The surface that the binder covers on its target, a nuclear transport factor 2 family protein from Actinomycetes, is largely one face of a β-sheet. This face is lined with aliphatic and aromatic side chains and bordered by loops rich in glycine and proline. Two acidic residues give it negative charge, and the protein's C-terminal stretch supplies further greasy contacts. The binder is a three-helix miniprotein. Everything reported here about structure and binding was computed, and nothing was measured at the bench.

Target sequence: MSFDNEQLIRHLYKVAEDQGGIAFAECFSPEGVFTDMATGRVSRGYDELTKSLEPILETFPDMRRELNNVYVAGDTVIVELTLIATHKGPLPMPGGGVIPPTGIKTETPCCDVFQLKAGKVEVFNCYPEVVVTLAQLGVLSGLGTAVGGDDQGKLV

Sequence of the starting binder, the first reference: MSEEEVDKAYDSMTGVTKAQLKVWLKFAEEELKSGKEFRKKLREIKEESKKTGNKEEADEKLKELVDEKQEIPRRQVRKFYEKMKEVEEEEDDN

Here is the predicted structure of the unmutated complex.
């Protein structure tokens, strides 16, 4: 049986946005793994995957994805996308610290990497460029184009 | 990173010390560079594939890039948390 892996991933994004964690988890194999590579947080298997979106949606309850490029190499799918969201809840930072909600709309570049097998996701690694988010929130001046900068505009 | 940039970020957060924030900002710079390089390589592979029409070669390059991408960020995340723990222990005043 052949699978259209691009359509499987587009379906995964749609159910994550429209239906939530149960439908998201059902796109994975029973031992599937979702990793946020910016923090190292790992969700393994159905029970953890079902709850895996809750922290993100607490911070960004309206998060949506704009897909910019999709690359399919057999059972490997890579997506360049923009995470579009409003900062309505507390944003915890890896290793400590919390940015209180700002109400600011953000557009975060992200790459997602998937390994599929038999129409199910075995591995989903998410690589959000959270530094761009922070620059857009006004936390890190001079990063990217979001806040403008001085001669020291690059991230240290 | 200038002291002014650190102060601005610090004023926007709760529950973090300046020492922890400096560790995070160095990690964030490394993550940004890694992300930009990955996107650049993806687009280069796509552009080369359009010119040659060689999908099999492009697929192989994409798979190799993915394998490389997974290992480097995991190592960076481990180092980040190790450094955060060191800074936290020093701040507890031995």
């Amino acid at each position: 049986m052949s699978f259209d892996n691009e359509q499987l991933i587009r379906h995964l994004y749609k159910v994550a946005e429209d239906q939530g964690g149960i439908a998201f988890a059902e796109c994975f194999s029973p031992e599937g793994v979702f990793t946020d590579m910016a923090t190292g947080r790992v969700s393994r298997g159905y029970d953890e995957l079902t709850k895996s979106l809750e922290p993100i949606l607490e911070t960004f309850p309206d998060m949506r994805r704009e897909l910019n490029n999709v690359y399919v190499a057999g059972d490997t799918v890579i997506v360049e996308l923009t995470l579009i969201a409003t900062h309505k809840g507390p944003l915890p930072m890896p290793g400590g610290g919390v940015i209180p909600p700002t109400g600011i709309k953000t557009e975060t570049p992200c790459c997602d990497v998937f390994q599929l097998k038999a129409g199910k996701v075995e591995v989903f690694n998410c690589y959000p460029e959270v530094v761009v988010t922070l620059a857009q929130l006004g936390v890190l001046s001079g990063l990217g184009t979001a806040v403008g900068g001085d001669d020291q505009g690059k991230l240290v | 990173m200038s002291e002014e940039e650190v102060d601005k970020a610090y004023d926007s957060m709760t529950g973090v010390t300046k020492a922890q924030l400096k560790v995070w900002l160095k990690f964030a710079e490394e993550e940004l560079k890694s992300g930009k390089e990955f996107r650049k390589k993806l687009r280069e592979i796509k552009e080369e594939s359009k010119k040659t029409g060689n999908k099999e070669e492009a697929d192989e390059k994409l798979k190799e890039l993915v394998d490389e991408k997974q290992e480097i960020p995991r190592r960076q995340v481990r180092k980040f948390y190790e450094k955060m723990k060191e800074v936290e222990e020093e701040e507890d005043d031995n």

In the modelled starting complex, helix 2 of the binder crossed the sheet. Its Phe38 lay against target Ile78, Cys111 and Val113, its Leu42 lay against target Tyr71, Ile78 and Glu80, and its Arg39 and Arg43 formed salt bridges with target Glu129 and Glu80. Helix 3 added Leu62 and Val66 over the same greasy patch, with Phe80 and Tyr81 on target Pro94 and Gly95. The loop after helix 1 paired its backbone, at Thr14 and Gly15, with target Val98 and Gly97. Each variant below was compared with the reference of the moment, which was replaced only when a variant was predicted to bind better.

## Variant 1: valine 77 to tyrosine

Val77, on helix 3 of the binder, made only slight contact with target Met37, Thr39 and Gly40. The predicted effect of valine 77 to tyrosine on affinity was nil, and the reference was kept. Tyr77 settled against target Met37, Ala38 and Thr39, and its side chain hydrogen-bonded to the backbone of Met37 and Ala38. The likely reason for the lack of gain is that these new contacts lay at the rim, where solvent competes for polar groups.

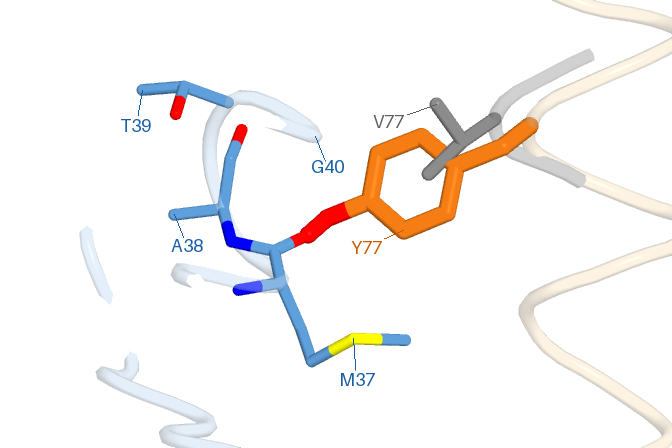
Binder residue 77 changed from valine (gray) to tyrosine (orange), with target Met37, Ala38, Thr39 and Gly40 in blue. The close-ups each come from a single predicted structure, whose polar contacts are dashed; the text goes by what most predictions agree on, which may be fewer bonds.

## Variant 2: alanine 9 to arginine, arginine 39 to aspartate, tyrosine 81 to histidine

In the reference, Ala9 on helix 1 touched target Val139. Arg39 on helix 2 lay on Cys111 and paired with Glu129, and Tyr81 on helix 3 covered Pro94 and Gly95 while hydrogen-bonding to the backbone of Thr39. Introducing the three mutations together into the binder was predicted to decrease its affinity for the target by a large margin, so the reference stood. Arg9 found no stable partner, His81 kept only the hydrogen bond, and Asp39 sat near Glu80 and Glu129. The binder also shifted on the target, losing the loop's backbone pairing with Val98 and Gly97. Repulsion between Asp39 and the two glutamates probably contributed, although the mutations were not separated.

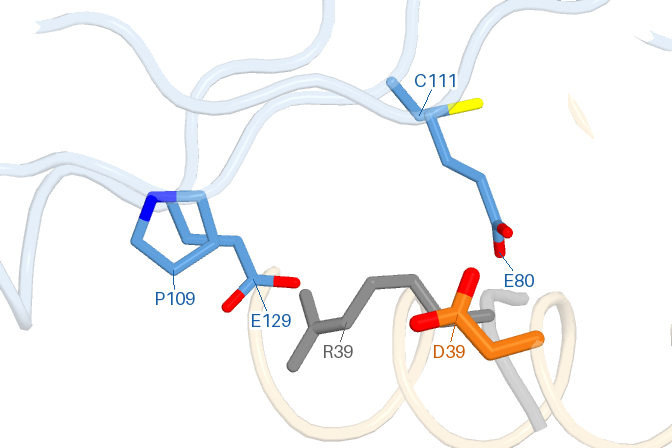
Arginine 39 to aspartate on the binder, shown with target Glu80, Pro109, Cys111 and Glu129.

## Variant 3: leucine 42 to phenylalanine, arginine 43 to methionine, phenylalanine 80 to leucine

Leu42 packed on target Tyr71, Ile78 and Glu80, its neighbor Arg43 held Glu80 in a salt bridge, and Phe80 on helix 3 covered Pro94 and Gly95. Modeling suggested that, upon these three mutations, the binder lost much of its affinity for the target, and the reference was unchanged. Phe42 still reached Tyr71 and Ile78, but neither Met43 nor Leu80 held a lasting contact. The loss may reflect a missing charge partner for Glu80 and a missing aromatic ring over Pro94; the variant could not say which mattered more.

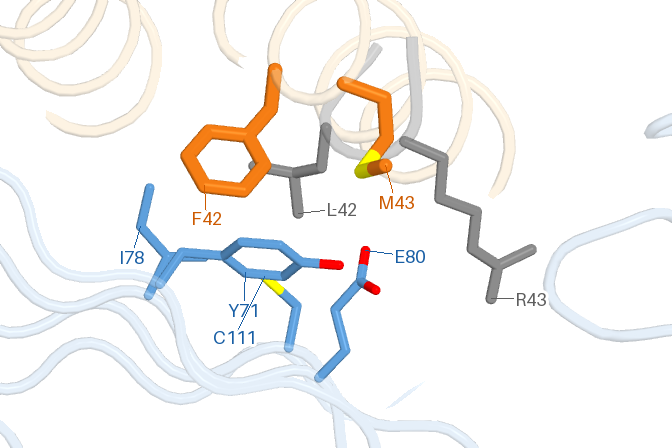
Leucine 42 to phenylalanine and arginine 43 to methionine on the binder, with target Tyr71, Ile78, Glu80 and Cys111.

## Variant 4: valine 66 to leucine, lysine 69 to methionine, phenylalanine 80 to tyrosine

All three positions lie on helix 3. Val66 filled a space against target Ile78 and Val113, Lys69 rested on Tyr127, and Phe80 covered Pro94 and Gly95. Put simply, this trio was predicted to make the binder stick to the target less tightly, and the reference remained in place. Leu66 and Met69 kept their neighbors, and Tyr80 gained a hydrogen bond to the backbone of Pro94 but lost its contact with Gly95. On helix 2, Ala28, Phe38 and Arg39 each gave up a contact with the target. The bulkier Leu66 may have crowded the sheet, but the contacts did not settle the cause.

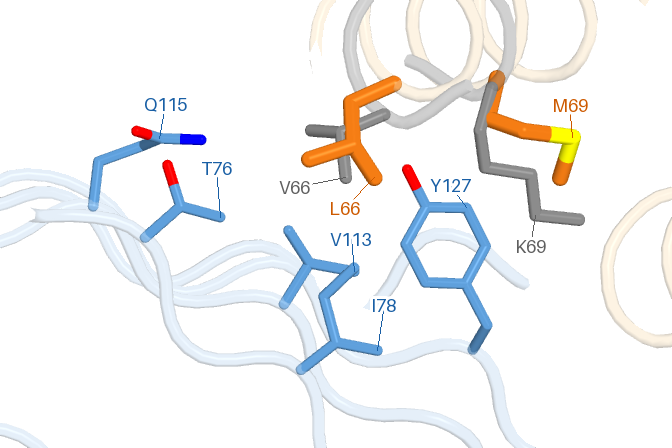
Valine 66 to leucine and lysine 69 to methionine on the binder, with target Thr76, Ile78, Val113, Gln115 and Tyr127.

## Variant 5: leucine 42 to asparagine

This variant returned to Leu42, the helix 2 residue lying on target Tyr71, Ile78 and Glu80. The computed effect of leucine 42 to asparagine on affinity was neutral, and the reference was retained. Asn42 kept Tyr71, let go of Ile78 and hydrogen-bonded to Glu80. Nearby, the salt bridge from Arg43 to Glu80 and the hydrogen bond from Lys46 to Asn69 disappeared, while small contacts appeared at the other end of the interface. The new polar contact with Glu80 perhaps offset the lost greasy one.

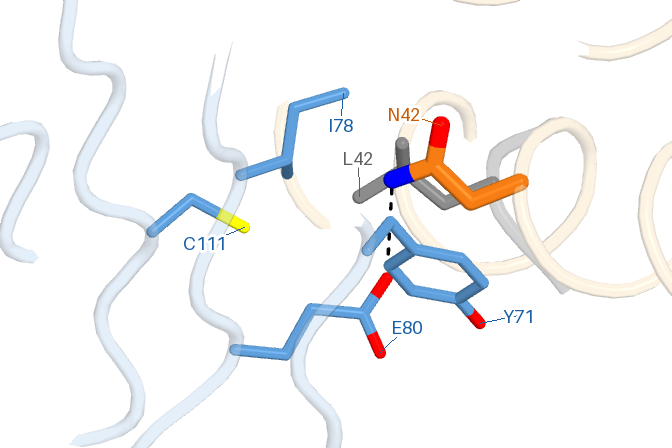
Leucine 42 to asparagine on the binder, with target Tyr71, Ile78, Glu80 and Cys111.

## Variant 6: proline 73 to serine

Pro73 sat within helix 3 and lay against target Tyr127. Introducing proline 73 to serine into the binder was predicted to increase its affinity for the target, and this variant became the new reference. Ser73 still touched Tyr127, so the local contact hardly explained the gain. On helix 2, Trp24 now reached Val130, Phe27 reached Ala38 and Leu32 reached Glu129. Since proline fits poorly inside a helix and serine is better tolerated, a more regular helix 3 is a plausible reason.

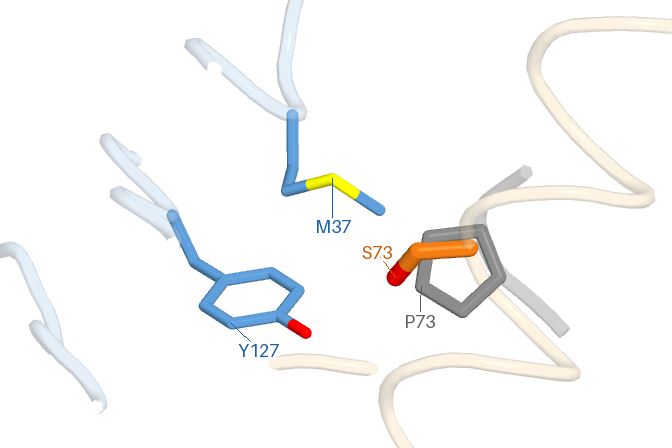
Proline 73 to serine on the binder, with target Met37 and Tyr127.

## Variant 7: glutamate 5 to aspartate, aspartate 59 to lysine, valine 66 to leucine

From the new reference, which carried Ser73, three positions changed. Glu5 on helix 1 touched target Ser141, Asp59 on helix 3 touched Ala73, and Val66 packed on Ile78 and Val113. Modeling suggested that, upon these mutations, the binder lost affinity for the target, and the Ser73 reference was kept. Asp5 moved to Gly142, hydrogen-bonding to its backbone, while Lys59 and Leu66 held the same neighbors as before. Contacts from Val16, Trp24 and Phe27 were lost. Leu66 had also been present in an earlier weakened variant, so its extra size is a suspect, though not an isolated one.

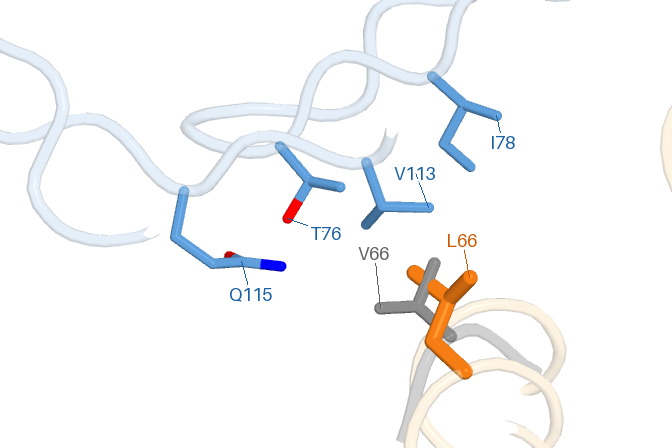
Valine 66 to leucine on the binder, with target Thr76, Ile78, Val113 and Gln115.

## Variant 8: threonine 14 to glutamine, valine 66 to tryptophan, lysine 69 to tyrosine

Thr14, in the loop after helix 1, paired through its backbone with target Val98; Val66 packed on Ile78 and Val113, and Lys69 on Tyr127. Put simply, the three mutations together were predicted to make this binder stick to the target much less tightly, and the reference did not change. Gln14 kept the backbone pairing and added Pro100, and Tyr69 stayed on Tyr127. Trp66, however, left Ile78 for Gln115. The large indole was probably too big for the space valine had filled, though lysine 69 to tyrosine may have shared in the loss.

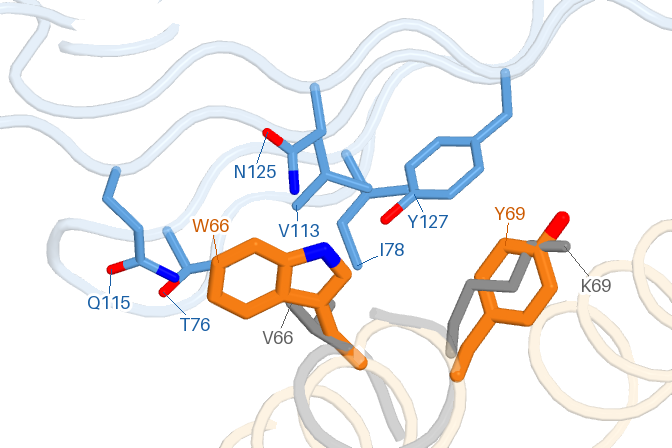
Valine 66 to tryptophan and lysine 69 to tyrosine on the binder, with target Thr76, Ile78, Val113, Gln115, Asn125 and Tyr127.

## Variant 9: alanine 9 to threonine

Ala9, on helix 1, rested against target Val139. The expected effect of alanine 9 to threonine on affinity was none, and the reference stayed. Thr9 kept that contact, and its side chain added a hydrogen bond to the backbone of Val139. The bond may simply have replaced one with water, leaving little net benefit.

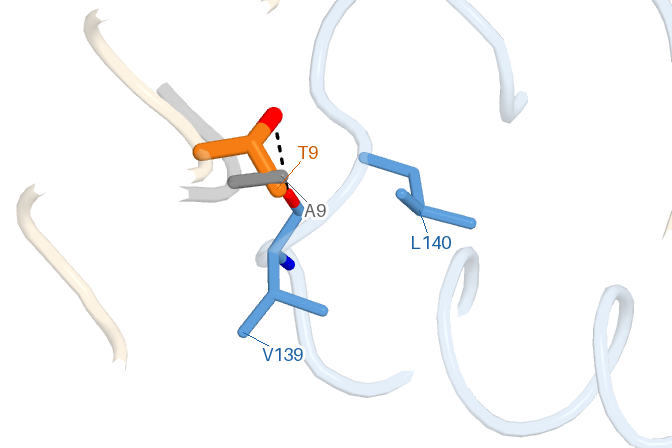
Alanine 9 to threonine on the binder, with target Val139 and Leu140.

## Variant 10: valine 77 to leucine

Val77, the helix 3 position tested earlier as tyrosine, lay against target Gly40 in the current reference. Introducing valine 77 to leucine into the binder was predicted to leave its affinity for the target unchanged, and the reference was not replaced. Leu77 reached Met37 and Thr39 as well as Gly40. As with tyrosine, wider contact here brought no computed gain, which suggests that this edge contributes little.

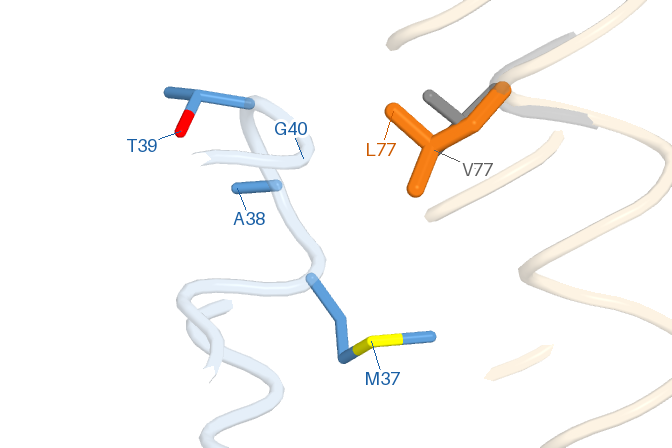
Valine 77 to leucine on the binder, with target Met37, Ala38, Thr39 and Gly40.

## Variant 11: valine 16 to isoleucine, aspartate 59 to glutamine, lysine 63 to arginine

Val16, in the loop after helix 1, touched target Gly96, while Asp59 and Lys63 on helix 3 both lay on Ala73. Modeling suggested that, upon these mutations, the binder retained its affinity for the target, and the reference was kept. Ile16 extended to Gly97 and Gln59 held Ala73, but Arg63 made only loose contact around Ala73, Gly74 and Thr76. Lys55 also lost its hydrogen bond to the backbone of Val72. All three replacements were conservative in size, which may be why little changed.

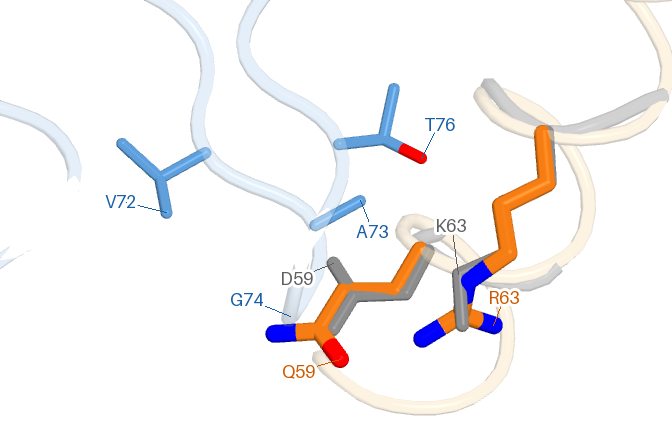
Aspartate 59 to glutamine and lysine 63 to arginine on the binder, with target Val72, Ala73, Gly74 and Thr76.

## Variant 12: phenylalanine 27 to leucine

Phe27, on helix 2, packed on target Ala38. Put simply, phenylalanine 27 to leucine was predicted to make this binder stick to the target just as before, and the reference remained. Leu27 only grazed Ala38, and Trp24 lost Val130, while Val77 gained Thr39. The small alanine probably offered the aromatic ring little to hold, so little was lost with it.

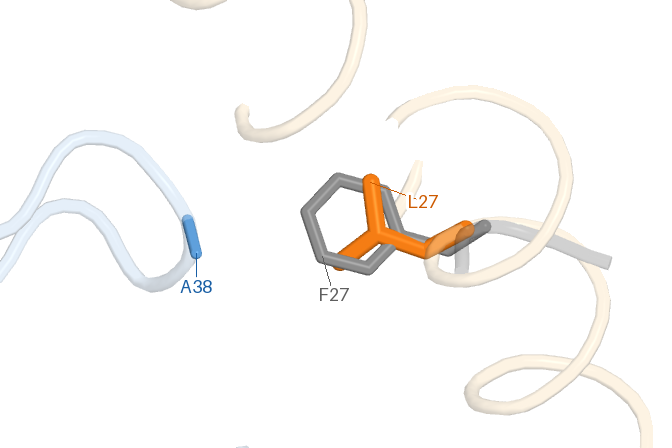
Phenylalanine 27 to leucine on the binder, with target Ala38.

## Variant 13: methionine 1 to phenylalanine

Met1, at the binder's N-terminus, had no lasting contact with the target. The predicted effect of methionine 1 to phenylalanine on affinity was nil, and the reference was unaltered. Phe1 did pack on target Leu140, a sensible greasy pairing, but a chain end is usually mobile, and holding it still may have cost as much as the contact returned.

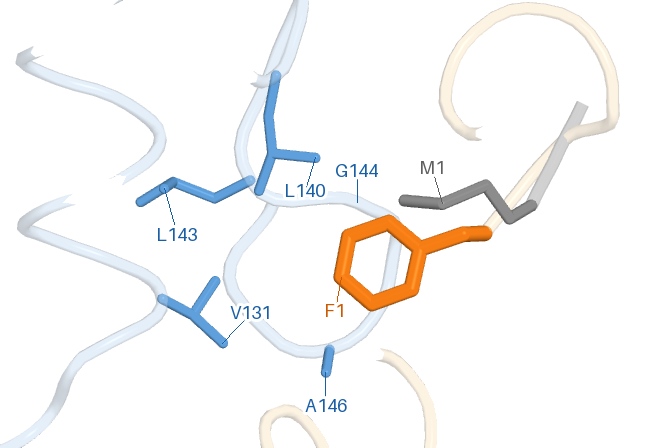
Methionine 1 to phenylalanine on the binder, with target Val131, Leu140, Leu143, Gly144 and Ala146.

## Variant 14: glutamate 29 to lysine

Glu29, on helix 2, faced the target's C-terminal region without a stable contact. Introducing glutamate 29 to lysine into the binder was predicted to leave its affinity for the target unchanged, and the reference was kept. Lys29 merely brushed Val131, an aliphatic residue that offers a charged amine no partner.

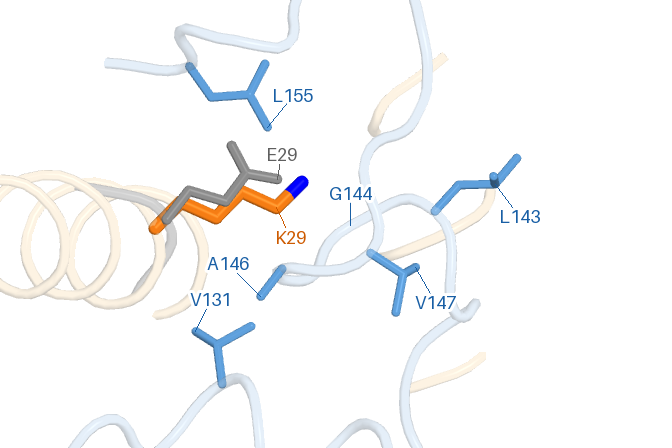
Glutamate 29 to lysine on the binder, with target Val131, Leu143, Gly144, Ala146, Val147 and Leu155.

## Variant 15: glutamate 5 to glutamine, tryptophan 24 to threonine, glutamate 29 to methionine

Glu5 on helix 1 touched target Ser141, Trp24 on helix 2 spread over Met93, Pro94, Val130 and Leu134, and Glu29 had no steady partner. Modeling suggested that, upon these three mutations, the binder gained affinity for the target, and this variant became the reference. Gln5 kept Ser141 and hydrogen-bonded to its backbone, Thr24 held only Met93 and Pro94, and Met29 packed on Val131. The greasy match between Met29 and Val131 is a likely contributor, but the three mutations were never tested apart.

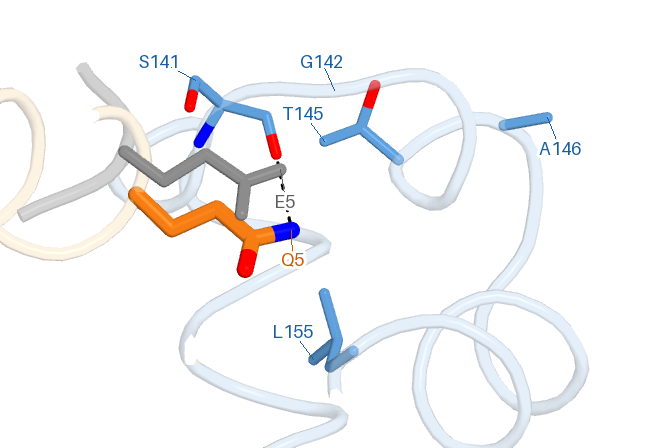
Glutamate 5 to glutamine on the binder, with target Ser141, Gly142, Thr145, Ala146 and Leu155.

The last reference was also the best design overall. It differed from the start by proline 73 to serine, glutamate 5 to glutamine, tryptophan 24 to threonine and glutamate 29 to methionine, and its predicted affinity was far better than that of the starting binder.

Sequence of the best design: MSEEQVDKAYDSMTGVTKAQLKVTLKFAMEELKSGKEFRKKLREIKEESKKTGNKEEADEKLKELVDEKQEISRRQVRKFYEKMKEVEEEEDDN

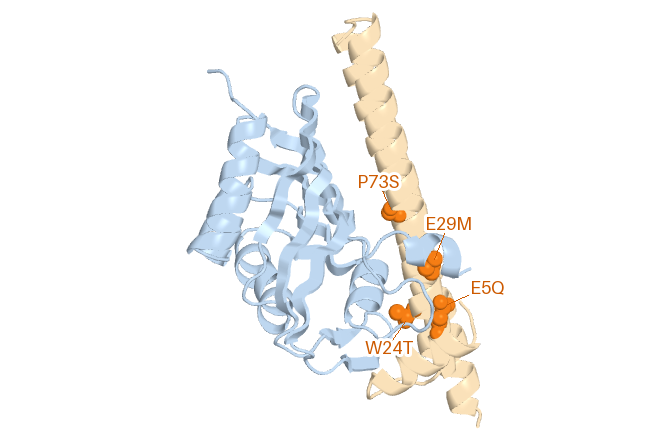
The whole final complex, with the target in pale blue, the binder in pale orange and the side chains that differ from the start as orange spheres.

## What this target wants from a binder

The predictions favored a greasy center on the sheet. Phe38, Leu62 and Val66 of the binder covered target Ile78 and its neighbors, and Phe38 and Leu62 were never varied. At position 66 a compact valine appeared best, since leucine and tryptophan occurred only in weakened variants, always alongside other mutations. Position 42 was more tolerant, as asparagine matched leucine there.

Around this center, the target's Glu80 and Glu129 favored basic partners, supplied by Arg43 and Arg39. An acidic residue at 39 is best avoided, although that evidence came from a combined variant. Phe80 suited target Pro94 and Gly95, and replacing it coincided with losses both times. The loop at Thr14 and Gly15 should stay free to pair its backbone with Val98 and Gly97.

Within helix 3, serine was favored over proline at position 73, the clearest single lesson. Near target Val131, an aliphatic side chain such as Met29 looked preferable to a charged one, and a polar Gln5 suited the backbone of Ser141, with the doubt that these arrived together. Edge positions 1, 9, 27 and 77 repaid little effort: added or reduced contact there left predicted affinity unchanged in every single mutation tried.